Student: The target is a bacterial polymerase nucleotidyl transferase domain-containing protein: MIVKLNIDKNKLDKFCKENNIKKLSFFGSILTDKFTDASDIDILVEFKKDHKPGFLGMAKMERELSEFLNIKIDLKTIEELSQHIRESIVQEAEVKYG

The starting design is a 93-residue minibinder: QDYGRAFEKTDLDDVFFPVEDGEAYFRDRNGNIVFRLEELKERKGDRAFYKLPEDDFDLFKDRLRRRVREHEPELLDEVDRVDRRYRRRARRQ

Here is the predicted structure of the unmutated complex.
């Protein structure tokens, strides 16, 4: 059974604005029959120009988002995706902000 | 607590954290940037020391392992070696 996320749109919008996020999308197993309660949720983000955080900043943001959504999150930028799957992930991702 | 006891230069000697504008980088054996470390670090001689709270180190480590596993899985042993060295030093304080 696929876990259905109850996302507070106002809180998500506030989070994205506060973190200089241009676009936020879900991708990976949450969009498929393979998603389980043990799975991380893969989230793809784009930041406003020149506002990309560093590695620890990404990790802290990931933690905050995980607490907000009450699920384990794997937060990635396009550059962090494997080149083999990058184009298909971007095409299939489900946009949640932006 | 002094979480700023940084990694010693490890078997990843090609991986170095220069400090530029308050940022530090973890580099692989070929000099490619694997990650950037945002925390201030303390320099002592030719070594860079990283000042991370324990919670921040846990976040950093978990994310680093996931990225390394995905892109450079052959480096996982080296990441674990660095992690073990950091943990031993934290306990000896």
């Amino acid at each position: 059974m696929i876990v259905k996320l109850n996302i507070d749109k106002n809180k998500l919008d506030k989070f994205c604005k506060e973190n200089n996020i241009k676009k936020l999308s879900f991708f990976g197993s949450i969009l498929t029959d393979k998603f389980t309660d043990a799975s991380d949720i893969d989230i793809l983000v784009e930041f406003k120009k020149d506002h990309k955080p560093g590695f620890l900043g990404m990790a802290k943001m990931e933690r905050e988002l995980s607490e907000f959504l009450n699920i384990k999150i794997d937060l990635k930028t396009i550059e962090e995706l494997s080149q083999h799957i990058r184009e298909s992930i971007v095409q299939e991702a489900e946009v949640k902000y932006g | 607590q002094d979480y700023g006891r940084a990694f010693e230069k490890t078997d990843l000697d090609d991986v170095f954290f220069p400090v530029e504008d308050g940022e530090a980088y973890f580099r692989d054996r070929n000099g490619n940037i694997v990650f950037r470390l945002e925390e201030l670090k303390e320099r002592k001689g030719d070594r860079a020391f990283y000042k991370l709270p324990e919670d921040d180190f846990d976040l950093f480590k978990d994310r680093l392992r996931r990225r390394v596993r995905e892109h450079e899985p052959e480096l996982l042993d080296e990441v674990d070696r660095v992690d073990r060295r950091y943990r031993r030093r934290a306990r000896r304080q």

What is the site like?

Tutor: The target's F55, L56, M58 and A59 form a hydrophobic patch on a helix, bordered by charged residues such as K60, E62, R63, D74 and E80. The binder meets it mainly with helix 4. All structures and binding effects here are predictions from computer models, not measurements.

Student: In the first trial, would T10S hurt how the binder sticks?

Tutor: No, likely no real effect. Neither threonine nor serine at this loop position keeps steady contact with the target, so we retain the parent sequence.

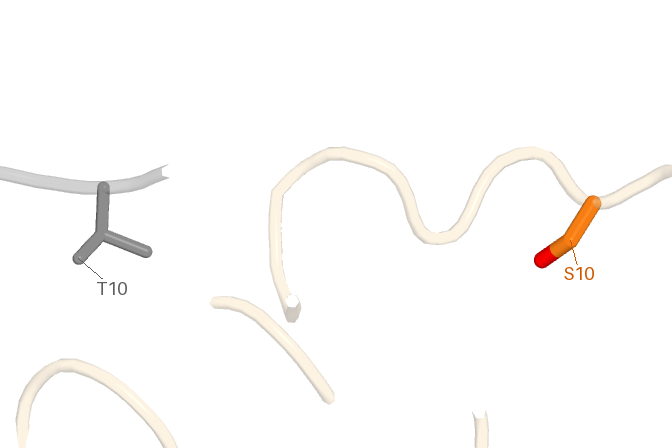
T10S, with the old binder overlaid on the new pose: the old side chain is gray, the new one orange, and target residues, blue in other close-ups, are too distant to draw. These views use one predicted model apiece and draw its polar contacts as dashes; only those that persist from model to model count as bonds in the text.

Student: In the model, does F35M+D55E tighten or loosen the complex?

Tutor: It tightens it greatly, and this becomes the parent sequence. On strand 3, M35 gives up phenylalanine's packing against target F55. On helix 4, D55 had no steady partner, while the longer E55 forms a salt bridge with target R63. The pose shifts, and binder D13 and V15 gain hydrogen bonds to the target's backbone at G54, F55 and G57. Neither mutation can be credited alone.

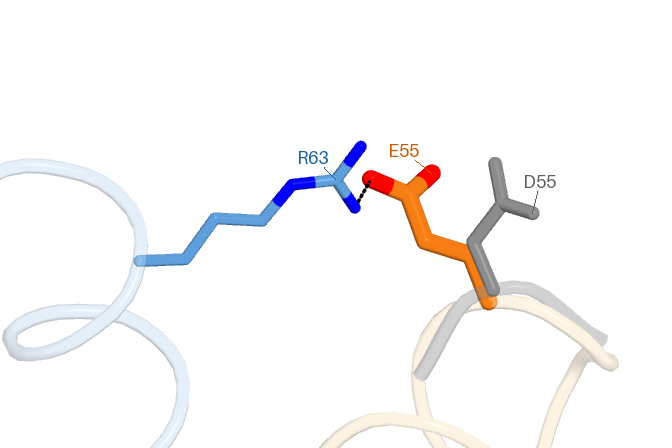
D55E beside target R63.

Student: Is D21S+F60Y an upgrade over the parent sequence?

Tutor: No, it's a large predicted downgrade. Loop residue 21 loses its backbone hydrogen bond to target Q83. On helix 4, F60 packed against target F55 and L56, but Y60 keeps only F55, and the loop's new hydrogen bonds are lost or rearranged. A hydroxyl may suit this greasy patch poorly, though either mutation could be responsible.

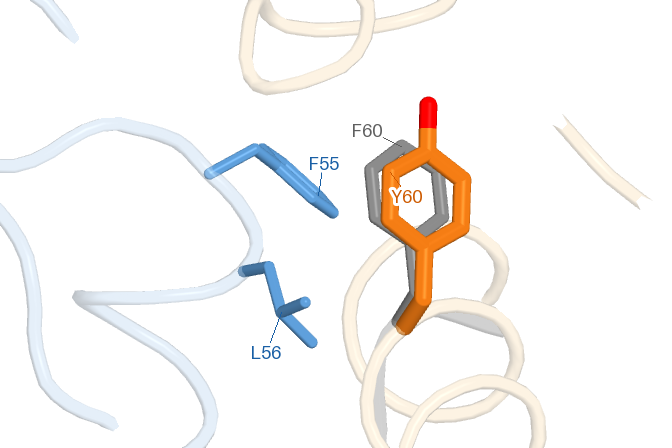
F60Y with target F55 and L56.

Student: How's binding affected by E72K?

Tutor: It isn't, really, in the prediction. This loop residue has no lasting target contact with either charge. The parent sequence stays.

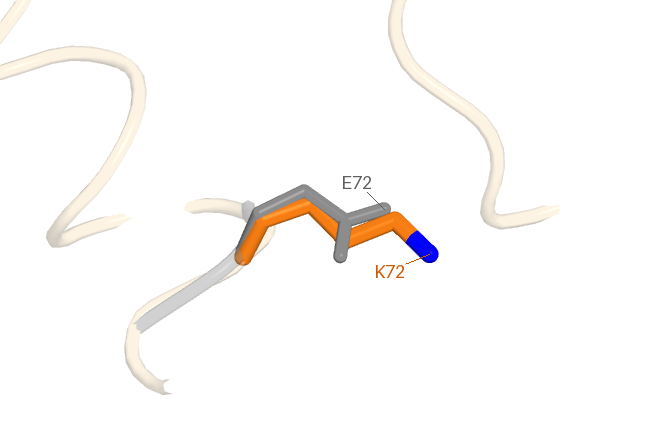
E72K, with no target residue near enough to draw.

Student: Does the L12F+R66I variant hold on as well as before?

Tutor: No, it's predicted to hold far less well, and has no reliable pose. Loop residue L12 only grazed target F55 and L56, while R66, on helix 4, formed salt bridges with target E62 and D74. Isoleucine cannot pair with those acids, but the bulkier F12 could also be the problem.

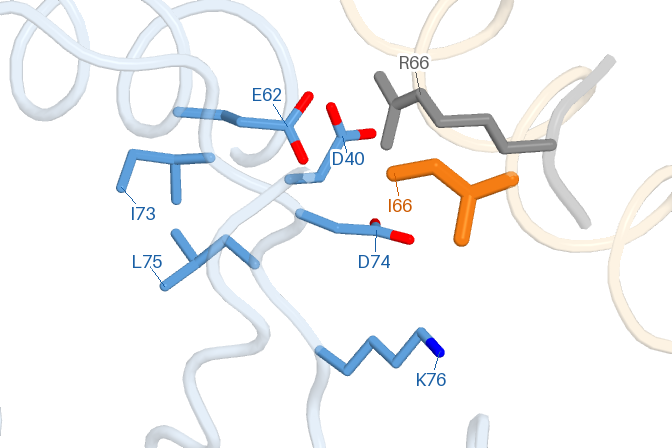
R66I overlaid on the earlier pose, near target E62, D74 and their neighbors.

Student: Would the mutation F60L hurt binding?

Tutor: Yes, it's predicted to hurt badly. Leucine keeps target L56 but loses F55. The pose shifts, binder D13 and V15 lose their bonds to target G54 and F55, and binder F16 leaves target K52. Being hydrophobic seems insufficient here: the phenyl ring probably spans the patch in a way leucine cannot.

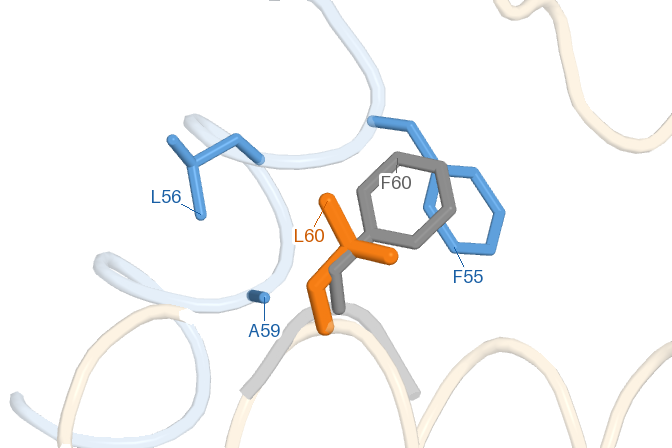
F60L with target F55, L56 and A59.

Student: Does F17L+R63F tighten or loosen the modelled complex?

Tutor: It loosens it greatly. On strand 1, L17 still packs against target F55, as F17 did. On helix 4, the binder's R63 lay against target F55, M58 and A59, formed salt bridges with E62 and E80, and hydrogen-bonded to L75's backbone. Phenylalanine preserves only packing. Binder R67 takes over the bonds to L75 and E80, but V19 loses its bonds to target E79 and R86. I suspect the missing arginine, though this pair can't establish that.

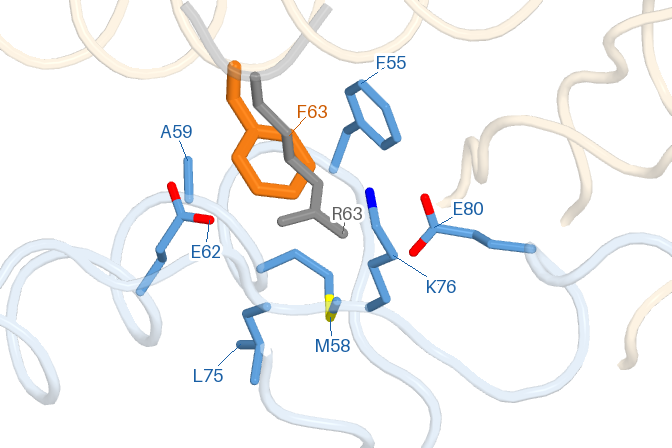
R63F among target F55, M58, A59, E62, L75 and E80.

Student: Is Y50D+R67I an upgrade?

Tutor: No, it's a predicted sideways move, and isn't kept. Position 50, on helix 3, has no steady contact either way. On helix 4, I67 retains R67's packing against target F55 but loses K76, E80 and the D74 salt bridge. Removing a positive charge near target K76 may offset those losses.

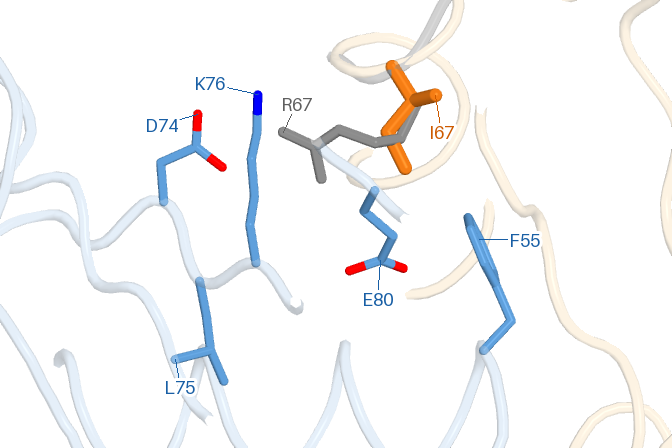
R67I with target F55, D74, K76 and E80.

Student: How's binding affected by L12F+L59H?

Tutor: Very negatively, by prediction, with no trustworthy pose. On helix 4, L59 packed against target K60 and R63, and polar histidine may suit their hydrocarbon stems poorly. L12F appears in both trials that lack a reliable pose, making it a suspect, though an unproven one.

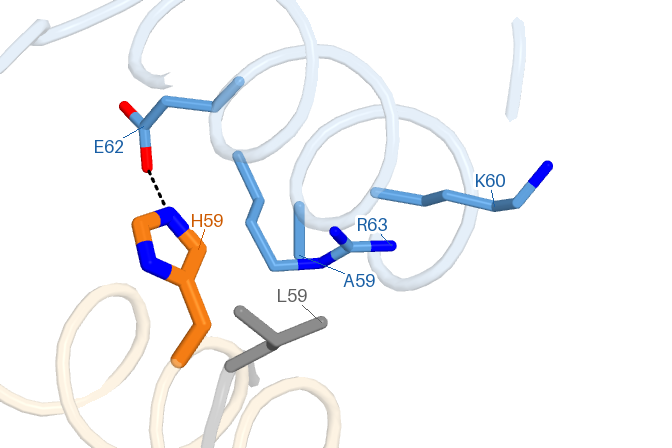
L59H near target A59, K60, E62 and R63.

Student: Does F17I+E55K hold on as well as the parent sequence?

Tutor: No, its predicted hold is much weaker. I17 loses target F55, and lysine at binder position 55 cannot keep the salt bridge to the positive target R63. The pose shifts, and binder D13 and V15 lose their backbone partners. Both mutations remove a contact, so the blame can't be divided.

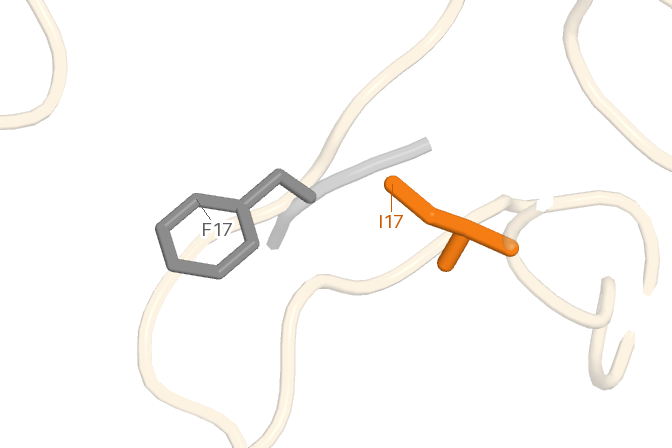
F17I, with the old binder overlaid on the new pose and no target residue within drawing range.

Student: Would R63Q hurt how the binder sticks?

Tutor: Yes, it's predicted to hurt severely. The shorter, neutral glutamine keeps none of arginine's contacts, and the binder adopts a different pose. This mutation stands alone, so it suggests the binder's R63 is an anchor, its stem covering the hydrophobic patch and its tip pairing with target E62 and E80.

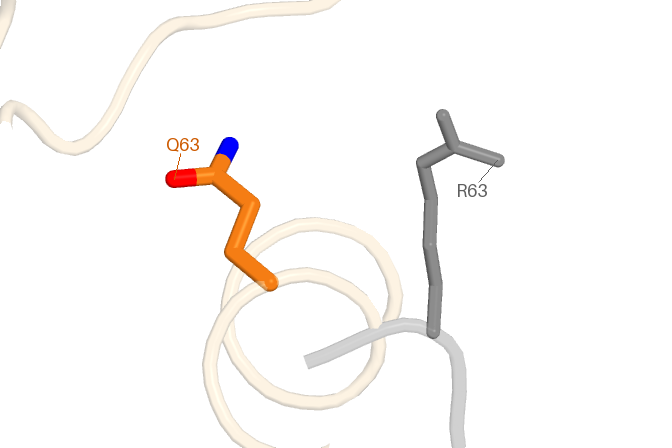
R63Q, with the old binder overlaid on the new pose and no target residue close enough to show.

Student: In the model, does P18V tighten or loosen the complex?

Tutor: It tightens it, and joins the parent sequence. On strand 1, proline only brushed target E79, whereas valine packs against it. Binder F17 now reaches target E80 as V19 leaves it, and binder R27 gains a salt bridge with E79, despite nearing the positive target K52. Valine generally suits strands better than proline, which may help seat this edge.

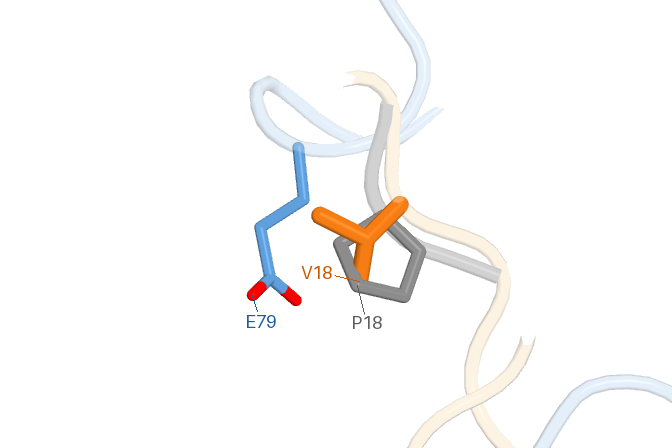
P18V beside target E79.

Student: Is F17A+F60A an upgrade?

Tutor: No, it's a steep predicted downgrade. A17 loses target F55 and E80, and A60 keeps F55 but loses L56. The pose shifts, and binder L12 and D13 lose backbone partners. Removing both rings probably leaves the patch poorly covered.

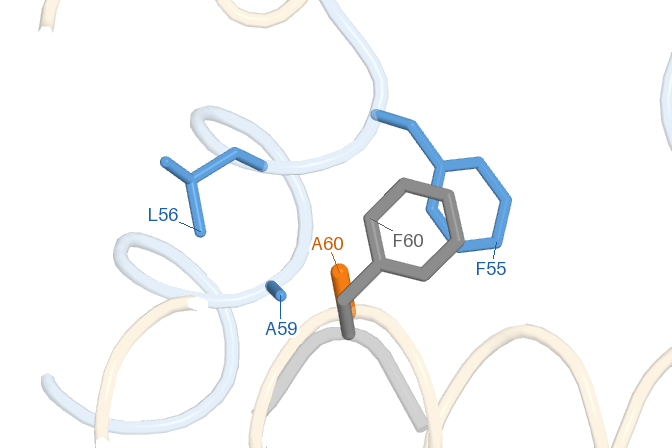
F60A with target F55, L56 and A59.

Student: How's binding affected by D14I+E55Y?

Tutor: Negatively, the model says. Loop residue 14 loses its faint contact with target G54, and binder Y55 offers target R63 a hydrogen bond in place of a salt bridge. Binder D13, R27 and R29 also lose polar contacts. This fits a preference for glutamate at 55, without isolating it.

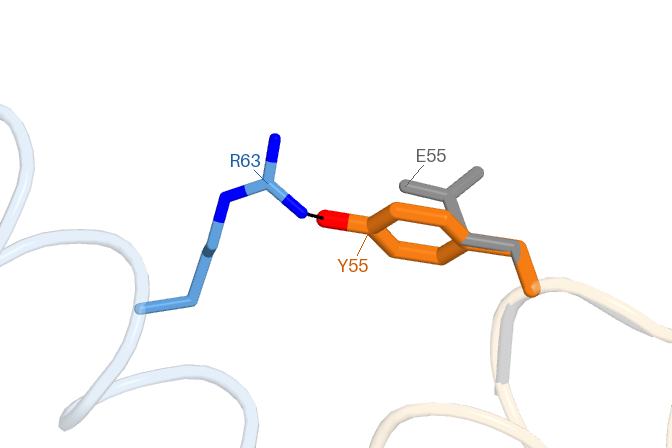
E55Y beside target R63.

Student: Does the F16Y variant hold on as well as before?

Tutor: Yes, just as well in the prediction, so the parent sequence stands. Both rings on strand 1 pack against target K52, P53 and G54. Tyrosine adds a hydrogen bond to K52's backbone, but binder R29 loses its own there and L12 loses its bond to target L56, perhaps cancelling the gain.

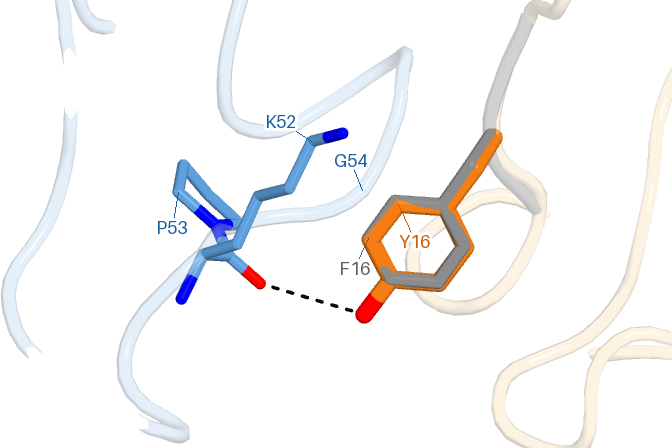
F16Y with target K52, P53 and G54.

Student: Would L12K+R29K hurt binding?

Tutor: No, likely no real effect, and neither is kept. These loop residues lose their hydrogen bonds to the backbones of target L56 and K52, respectively, so those bonds appear dispensable.

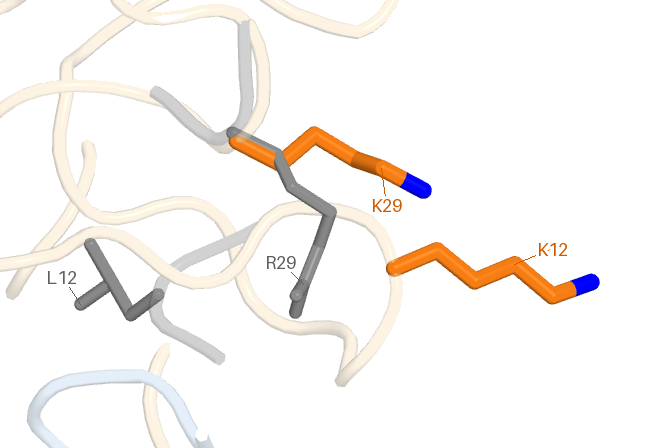
L12K+R29K, with the old binder overlaid on the new pose and no target residue near enough to draw.

Student: Does R66K tighten or loosen the modelled complex?

Tutor: Neither; it's about unchanged, and isn't adopted. Lysine keeps the salt bridge to target E62, trades D74 for D40, and hydrogen-bonds to I73's backbone. Either positive side chain seems to suit this acidic cluster.

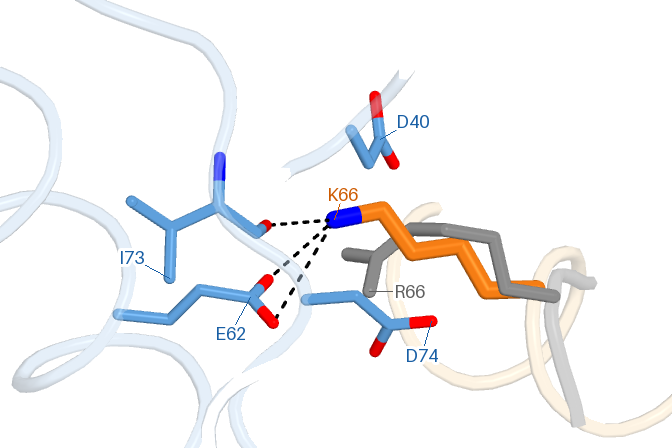
R66K with target D40, E62, I73 and D74.

Student: Which design is best overall?

Tutor: The one carrying P18V+F35M+D55E, predicted to bind far better than the start: QDYGRAFEKTDLDDVFFVVEDGEAYFRDRNGNIVMRLEELKERKGDRAFYKLPEEDFDLFKDRLRRRVREHEPELLDEVDRVDRRYRRRARRQ

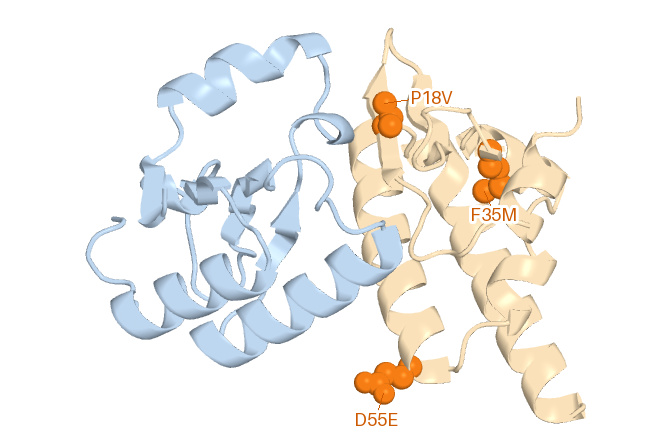
The final complex, with the target pale blue, the binder pale orange and the changed side chains as orange spheres.

Student: What does this target want from a binder?

Tutor: The predictions favor covering target F55 and L56, with phenylalanine at binder position 60 and arginine at 63, whose tip reaches target E62 and E80. They favor valine over proline at 18, against target E79, and a pose that lets binder D13 and V15 bond to the target's backbone.

Less certainly, since the evidence comes from paired mutations, they favor binder F17 against target F55, and E55 and L59 against target R63. Binder position 66 accepts arginine or lysine, 16 accepts phenylalanine or tyrosine, and 67 can do without its charge. The predictions argue against shrinking binder F60 or neutralizing binder R63, and suggest caution with phenylalanine at 12 or lysine at 55.